Q: What is the target, and where does the binder sit?

A: It is universal stress protein F from Alphaproteobacteria. The site spans helices, loops and a little strand, mixing nonpolar and charged side chains. Every structure and binding outcome here is computed rather than measured.

Q: The target sequence is: MYKKILVPMALDHGISPHTLEIAKALSAEGAEIVALHVYEMPQGSVSAYLDKDVVAEGFRAARTLLREKVSGLEGVQAEIVKGHTARTVIDFATQNKFDCIVIGSHEPGVSDYFLGSTASRVVRHAPCAVHVHRGL

The starting binder, a three-helix minibinder, is: HLTPAERELIRLLKRLAAITPEDMEEIKEYEENGGDGSGDEEVRRKYIAFKELNEEMKAYFARNPQ

Predicted complex (target, then binder):
């Protein structure tokens, strides 16, 4: 099965147990599973209008929270990157040679990170296999 | 289970993430024009909300050091 699996996630609910079960079922022995949170902030000169310490503190806080949410999940690594969600997922998968992305089509509480538009764009443009988990 | 501080952090991060590139272009132009209020109340509200977000995040990290 797959040797390197990417699981995009939000901070407010983490990876659902079912999504993790799917990722593990699709994984080869010794496979890497990476939970990825995309830290979305406006790019370019926008950071000039935010206090520099606020931006850095927000990123560190998001990273800490992600690591806490993942720490109880055996075999799962946490990564956080800055960018736009769907594009960043696709680019991260390409650059790090992931062979599968496991995403949900519906996740409670985070409509702009996991639903519809992100899944649709990832399916269309992913460099690898995509497993779309439909909730239930 | 999210603590109250974690819920506040996530709310602030979601507000930051909701700012589109188009929103930021409007905010930048509004500020560069000295907030002349070109008549667009929606852009002014976006600008104020952006400035408030910055201050709320500063206050959050003052109360919640990393």
């Amino acid at each position: 099965m797959y040797k390197k699996i990417l699981v995009p996630m939000a901070l407010d609910h983490g990876i659902s147990p079912h999504t993790l079960e799917i990722a593990k079922a699709l994984s080869a022995e010794g496979a890497e599973i990476v939970a990825l949170h995309v830290y979305e902030m406006p790019q370019g000169s926008v950071s000039a209008y935010l206090d520099k310490d606020v931006v850095a503190e927000g990123f560190r806080a998001a990273r800490t929270l992600l690591r806490e949410k993942v720490s109880g999940l055996e075999g799962v690594q946490a990564e956080i990157v800055k960018g736009h969600t769907a594009r960043t997922v696709i680019d991260f998968a390409t650059q790090n040679k992931f062979d599968c992305i496991v995403i949900g089509s519906h996740e409670p509480g985070v409509s702009d990170y996991f639903l519809g538009s992100t899944a649709s764009r990832v399916v269309r443009h992913a460099p690898c296999a995509v497993h779309v988990h439909r909730g239930l | 289970h999210l603590t109250p501080a974690e819920r506040e952090l996530i709310r602030l991060l979601k507000r930051l993430a909701a700012i589109t590139p188009e929103d930021m272009e409007e905010i930048k132009e509004y500020e560069e024009n000295g907030g002349d209020g070109s008549g667009d109340e929606e852009v002014r509200r976006k600008y104020i909300a952006f400035k408030e977000l910055n201050e709320e995040m500063k206050a959050y990290f003052a109360r919640n050091p990393q």

Judge the K28D variant: does predicted binding drop?

A: No, it holds steady. Lysine in the binder's second helix rests against target Y49. Aspartate keeps that contact and adds a hydrogen bond, but binder E31 loses touch with Y49. The baseline, the best design so far, stays.

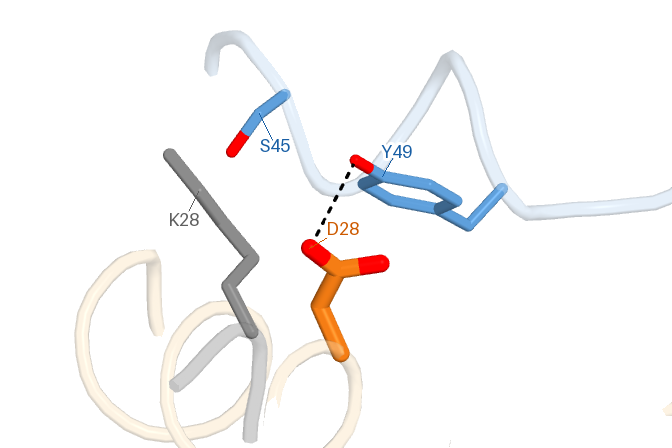
K28D near target S45 and Y49, with the old side chain gray, the new one orange and target residues blue. The close-ups each come from a single predicted structure, whose polar contacts are dashed; the text counts only contacts that most of the models share.

Q: Is L2E likely to hurt the interaction?

A: No, it probably stays the same. This binder loop position trades packing against target D12 for a salt bridge with target K69, apparently an even exchange. The edit is not kept.

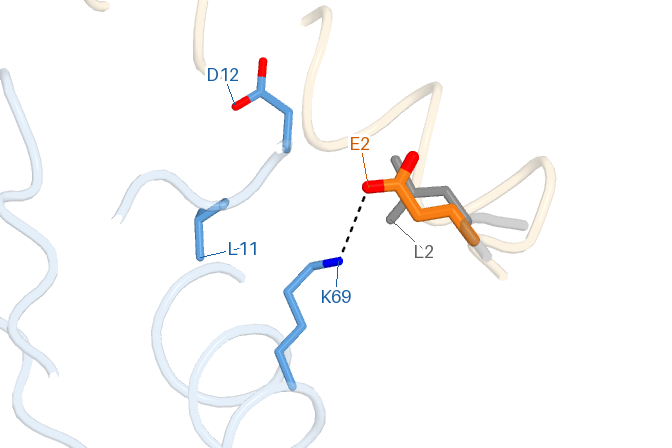
L2E beside target L11, D12 and K69.

Q: Characterise the effect of I10G.

A: Unfavourable: predicted binding suffers. Isoleucine in the first helix lies against target L11, D12 and L65, whereas glycine only grazes D12. Removing the side chain probably leaves a gap and may loosen the helix. Isoleucine stays.

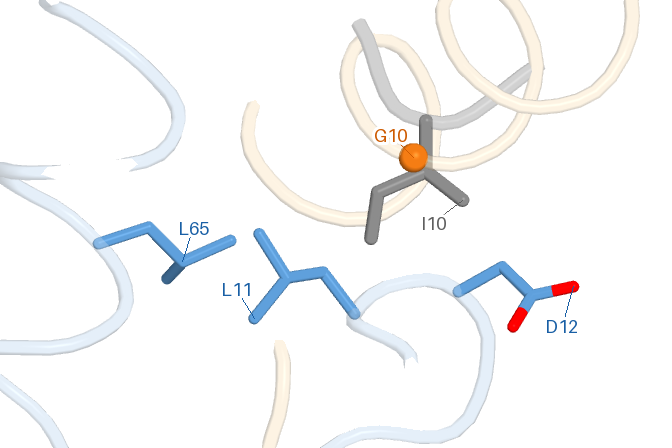
I10G with target L11, D12 and L65.

Q: Could P21T/K58G cost the binder some grip?

A: No, the modelled grip stays as before. In the second helix, threonine hydrogen-bonds to target Q43 where proline had no steady contact. In the third, glycine gives up lysine's packing on target D51 and V54. Gain and loss may cancel, and neither edit is kept.

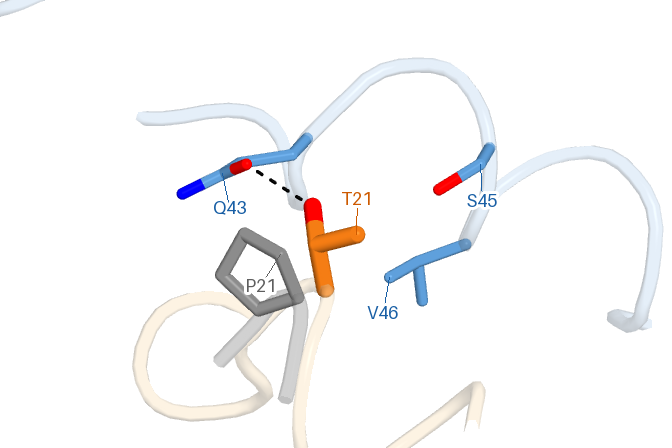
P21T near target Q43, S45 and V46, with the old binder laid onto the new pose.

Q: Is E6D/A17L better, worse or the same as the baseline?

A: Worse, by prediction. Both edits sit in the first helix. Aspartate, like glutamate, touches target L65 and lies near the like-charged E68. Leucine extends alanine's contact with target E40 to M41 and P42, while binder I19 loses P42. Crowding is possible, but neither edit can be singled out, and both are dropped.

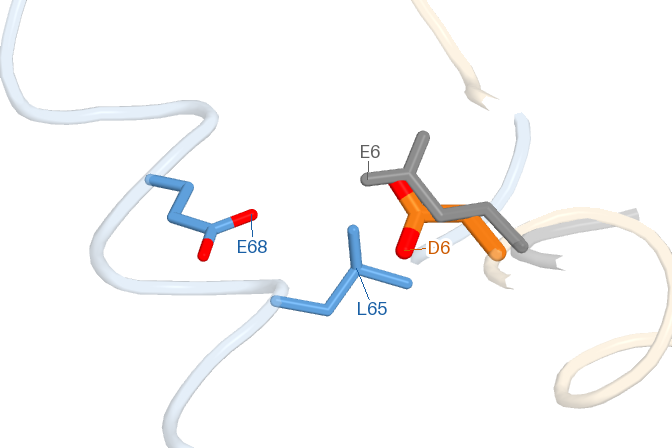
E6D beside target L65 and E68.

Q: Judge I10L/K14R: does predicted binding drop?

A: No, it holds steady. Leucine covers the same target residues as isoleucine, L11, D12 and L65, and arginine preserves lysine's salt bridge with target D12. Both conserve the chemistry, and the baseline stands.

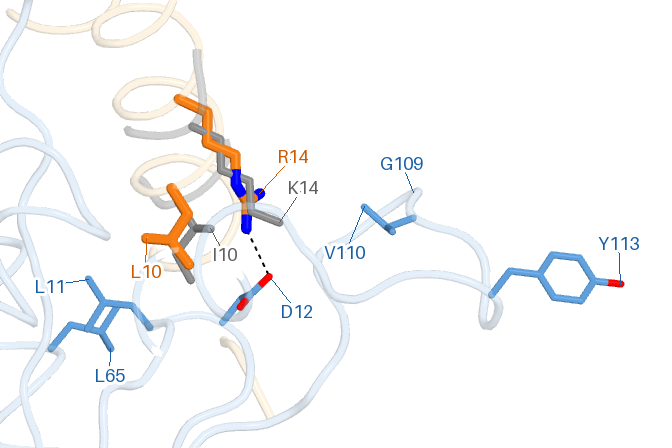
I10L/K14R with target L11, D12, L65 and nearby residues.

Q: Is L13Y likely to hurt the interaction?

A: Yes, it likely hurts a great deal. Leucine in the first helix nestles against target Y39 and A62. With tyrosine the binder has no reliable placement, so new contacts cannot be read. The large polar-tipped ring plausibly does not fit, and leucine stays.

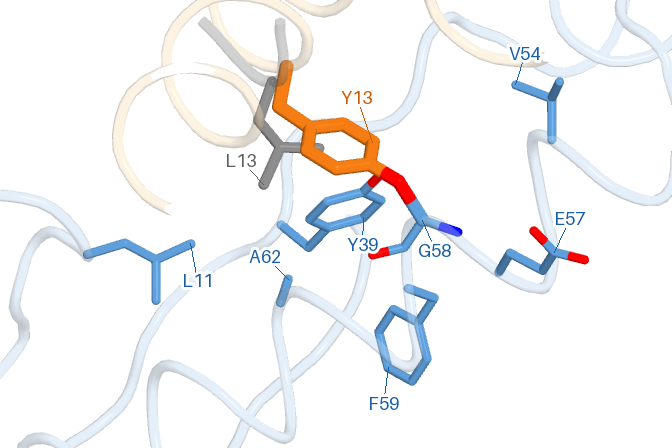
L13Y among target residues including Y39, G58 and A62.

Q: Characterise the effect of L2H/L9F.

A: Unfavourable: predicted binding suffers. Histidine keeps leucine's contact with target D12 and hydrogen-bonds to its backbone. Phenylalanine in the first helix spreads from target A61 onto G58 and A62. These added contacts do not explain the decline, and the pair is discarded.

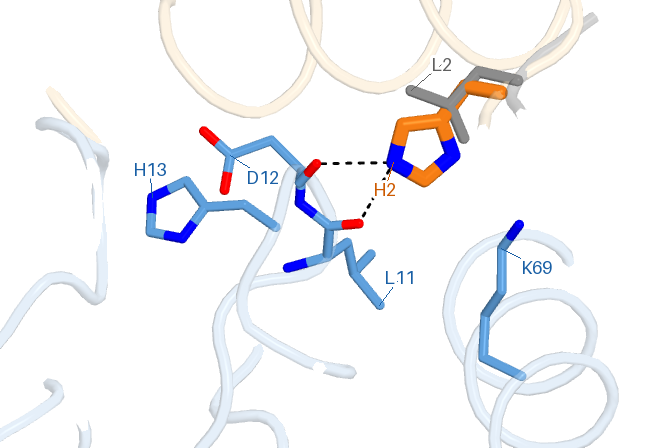
L2H near target L11, D12, H13 and K69.

Q: Could L9F alone cost some grip?

A: No, the expected grip is unchanged. The ring again covers target G58, A61 and A62, where leucine touches only A61, without benefit. This suggests that the previous loss comes from L2H or from the combination. The baseline keeps leucine.

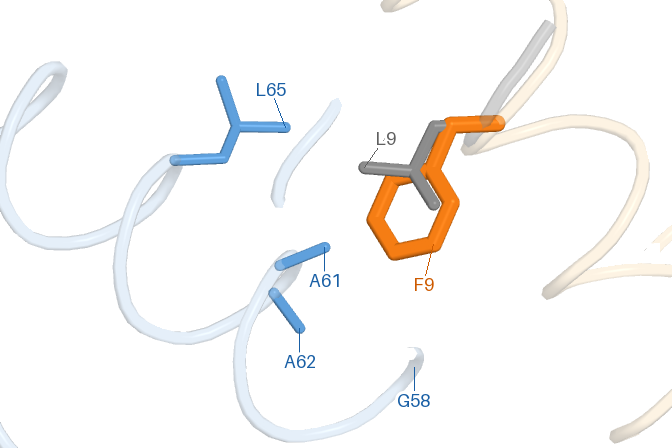
L9F against target G58, A61, A62 and L65.

Q: Is F50E/N54M better, worse or the same?

A: Better, by prediction, and it becomes the baseline. In the third helix, glutamate retains phenylalanine's contact with target L50 but gives up Y49. Asparagine touches target L50 and hydrogen-bonds to the D51 backbone; methionine instead packs against L50, D51 and V54. Its flexible nonpolar chain may suit that patch, though the edits are not separated.

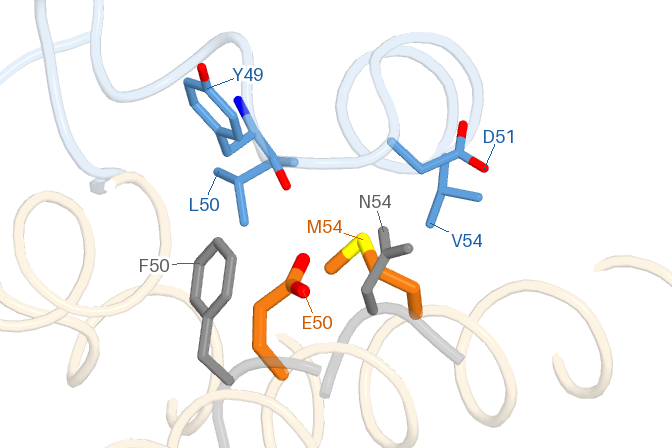
F50E/N54M with target Y49, L50, D51 and V54.

Q: Judge P21E: does predicted binding drop?

A: No, it climbs, and the edit is carried forward. Proline only brushes target V46. Glutamate lies along target P42, Q43 and V46 and hydrogen-bonds to the Q43 backbone and to H84. Its length and polar tip probably let it reach partners that proline cannot.

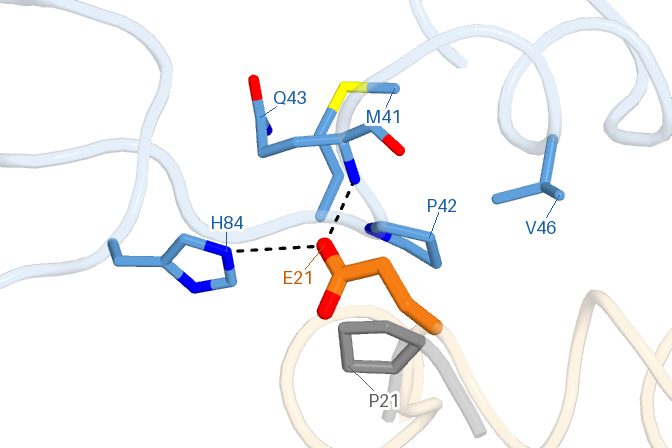
P21E with target M41, P42, Q43, V46 and H84.

Q: Is L13Q/A17R likely to hurt the interaction?

A: Yes, it likely hurts badly. Glutamine swaps leucine's packing on target Y39 and G58 for a hydrogen bond to the G58 backbone. Arginine adds a salt bridge to alanine's contact with target E40, while binder L16 loses target Y39 and M41. The new polar bonds seem poor compensation for lost packing, though either edit could be responsible. Neither is kept.

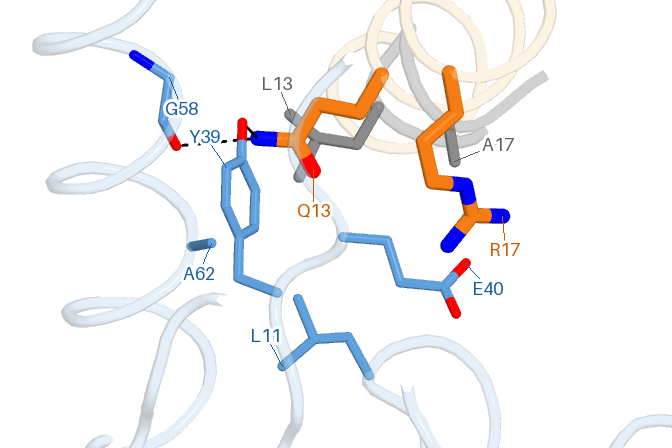
L13Q/A17R near target L11, Y39, E40, G58 and A62.

Q: Characterise the effect of K28I/E29R.

A: Favourable: predicted binding improves, giving a new baseline. In the second helix, isoleucine touches target V46 as well as lysine's partner Y49, a natural match for two largely nonpolar side chains. Binder position 29 has no steady contact before or after, so isoleucine is the likelier contributor, although arginine could act indirectly.

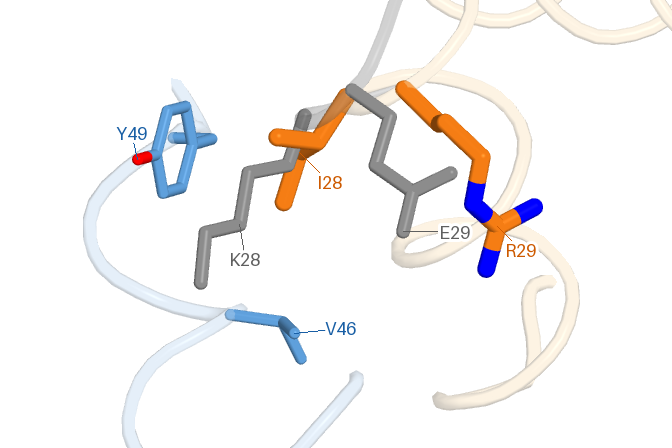
K28I/E29R beside target V46 and Y49.

Q: Could M24R/I28K cost some grip?

A: Yes, the modelled grip loosens sharply. Methionine in the second helix spans target P42, V46, Y49 and L50, while arginine retains only P42. Lysine loses isoleucine's contacts with V46 and Y49, and binder E21 loses its bond to target H84. Two positive charges probably suit this greasy patch poorly. The baseline stands.

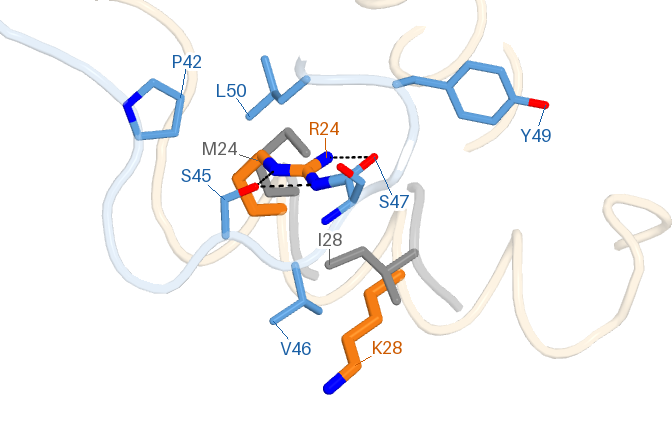
M24R/I28K near target residues including P42, V46, Y49 and L50.

Q: Is I10V better, worse or the same?

A: About the same, by prediction. Valine only skims target L11, D12 and L65, where isoleucine packs against them. Given the glycine and leucine trials, a nonpolar side chain seems to matter more than its exact shape. Isoleucine stays.

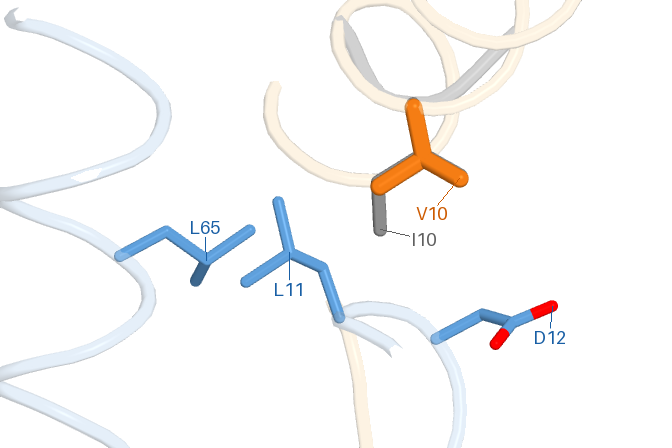
I10V with target L11, D12 and L65.

Q: Judge E50D: does predicted binding drop?

A: Yes, steeply. Aspartate has the same charge but is one carbon shorter, and loses the contact with target L50 that both glutamate and phenylalanine make. Binder E21 also loses its bond to target H84, and binder M24 leaves target P42. Reach may matter here, as may aspartate's weaker preference for helices. Glutamate stays.

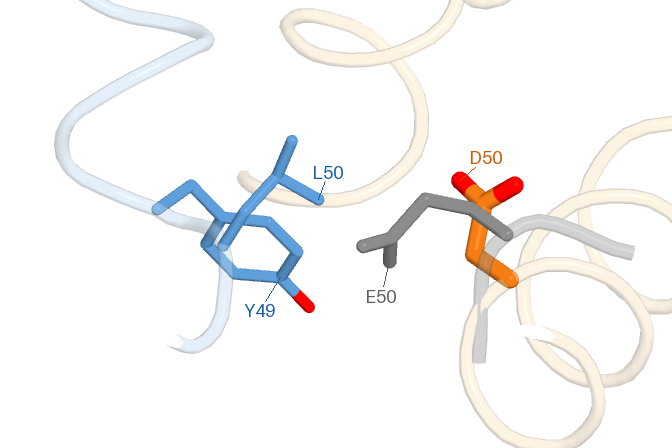
E50D near target Y49 and L50.

Q: Which design is best overall?

A: The one carrying P21E/K28I/E29R/F50E/N54M. It is predicted to bind far better than the start, with a confidently modelled interface.

Its sequence is: HLTPAERELIRLLKRLAAITEEDMEEIIRYEENGGDGSGDEEVRRKYIAEKELMEEMKAYFARNPQ

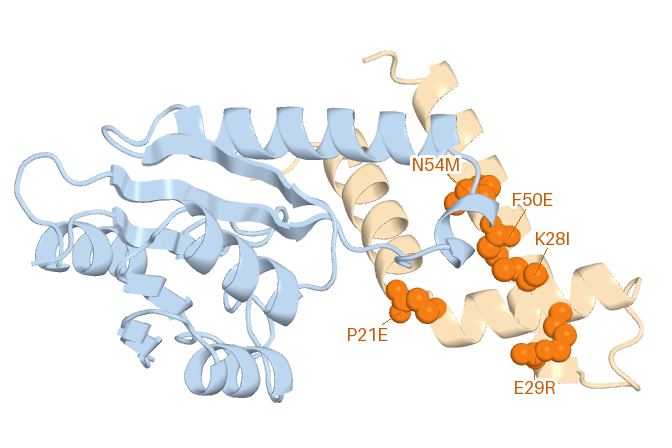
The whole final complex, with the target pale blue, the binder pale orange and side chains that differ from the start as orange spheres.

Q: What does this target want from a binder?

A: The predictions favor nonpolar cover for target V46, Y49, L50 and V54, supplied by binder M24, I28 and M54, though support for each comes from paired edits. They favor glutamate at binder position 21, reaching target Q43 and H84, and a side chain at binder position 50 long enough to touch target L50.

In the first helix, they favor leucine at 13 against target Y39 and an aliphatic residue at 10 against target L11 and L65. Lysine or arginine at binder position 14 can pair with target D12.

They disfavor glycine at binder position 10, tyrosine at 13 and aspartate at 50. Less certainly, they argue against glutamine at 13, bulky residues at 17, histidine at 2, and positive charges at 24 and 28 together. An extra hydrogen bond or salt bridge does not by itself ensure better predicted binding, especially when it replaces nonpolar packing.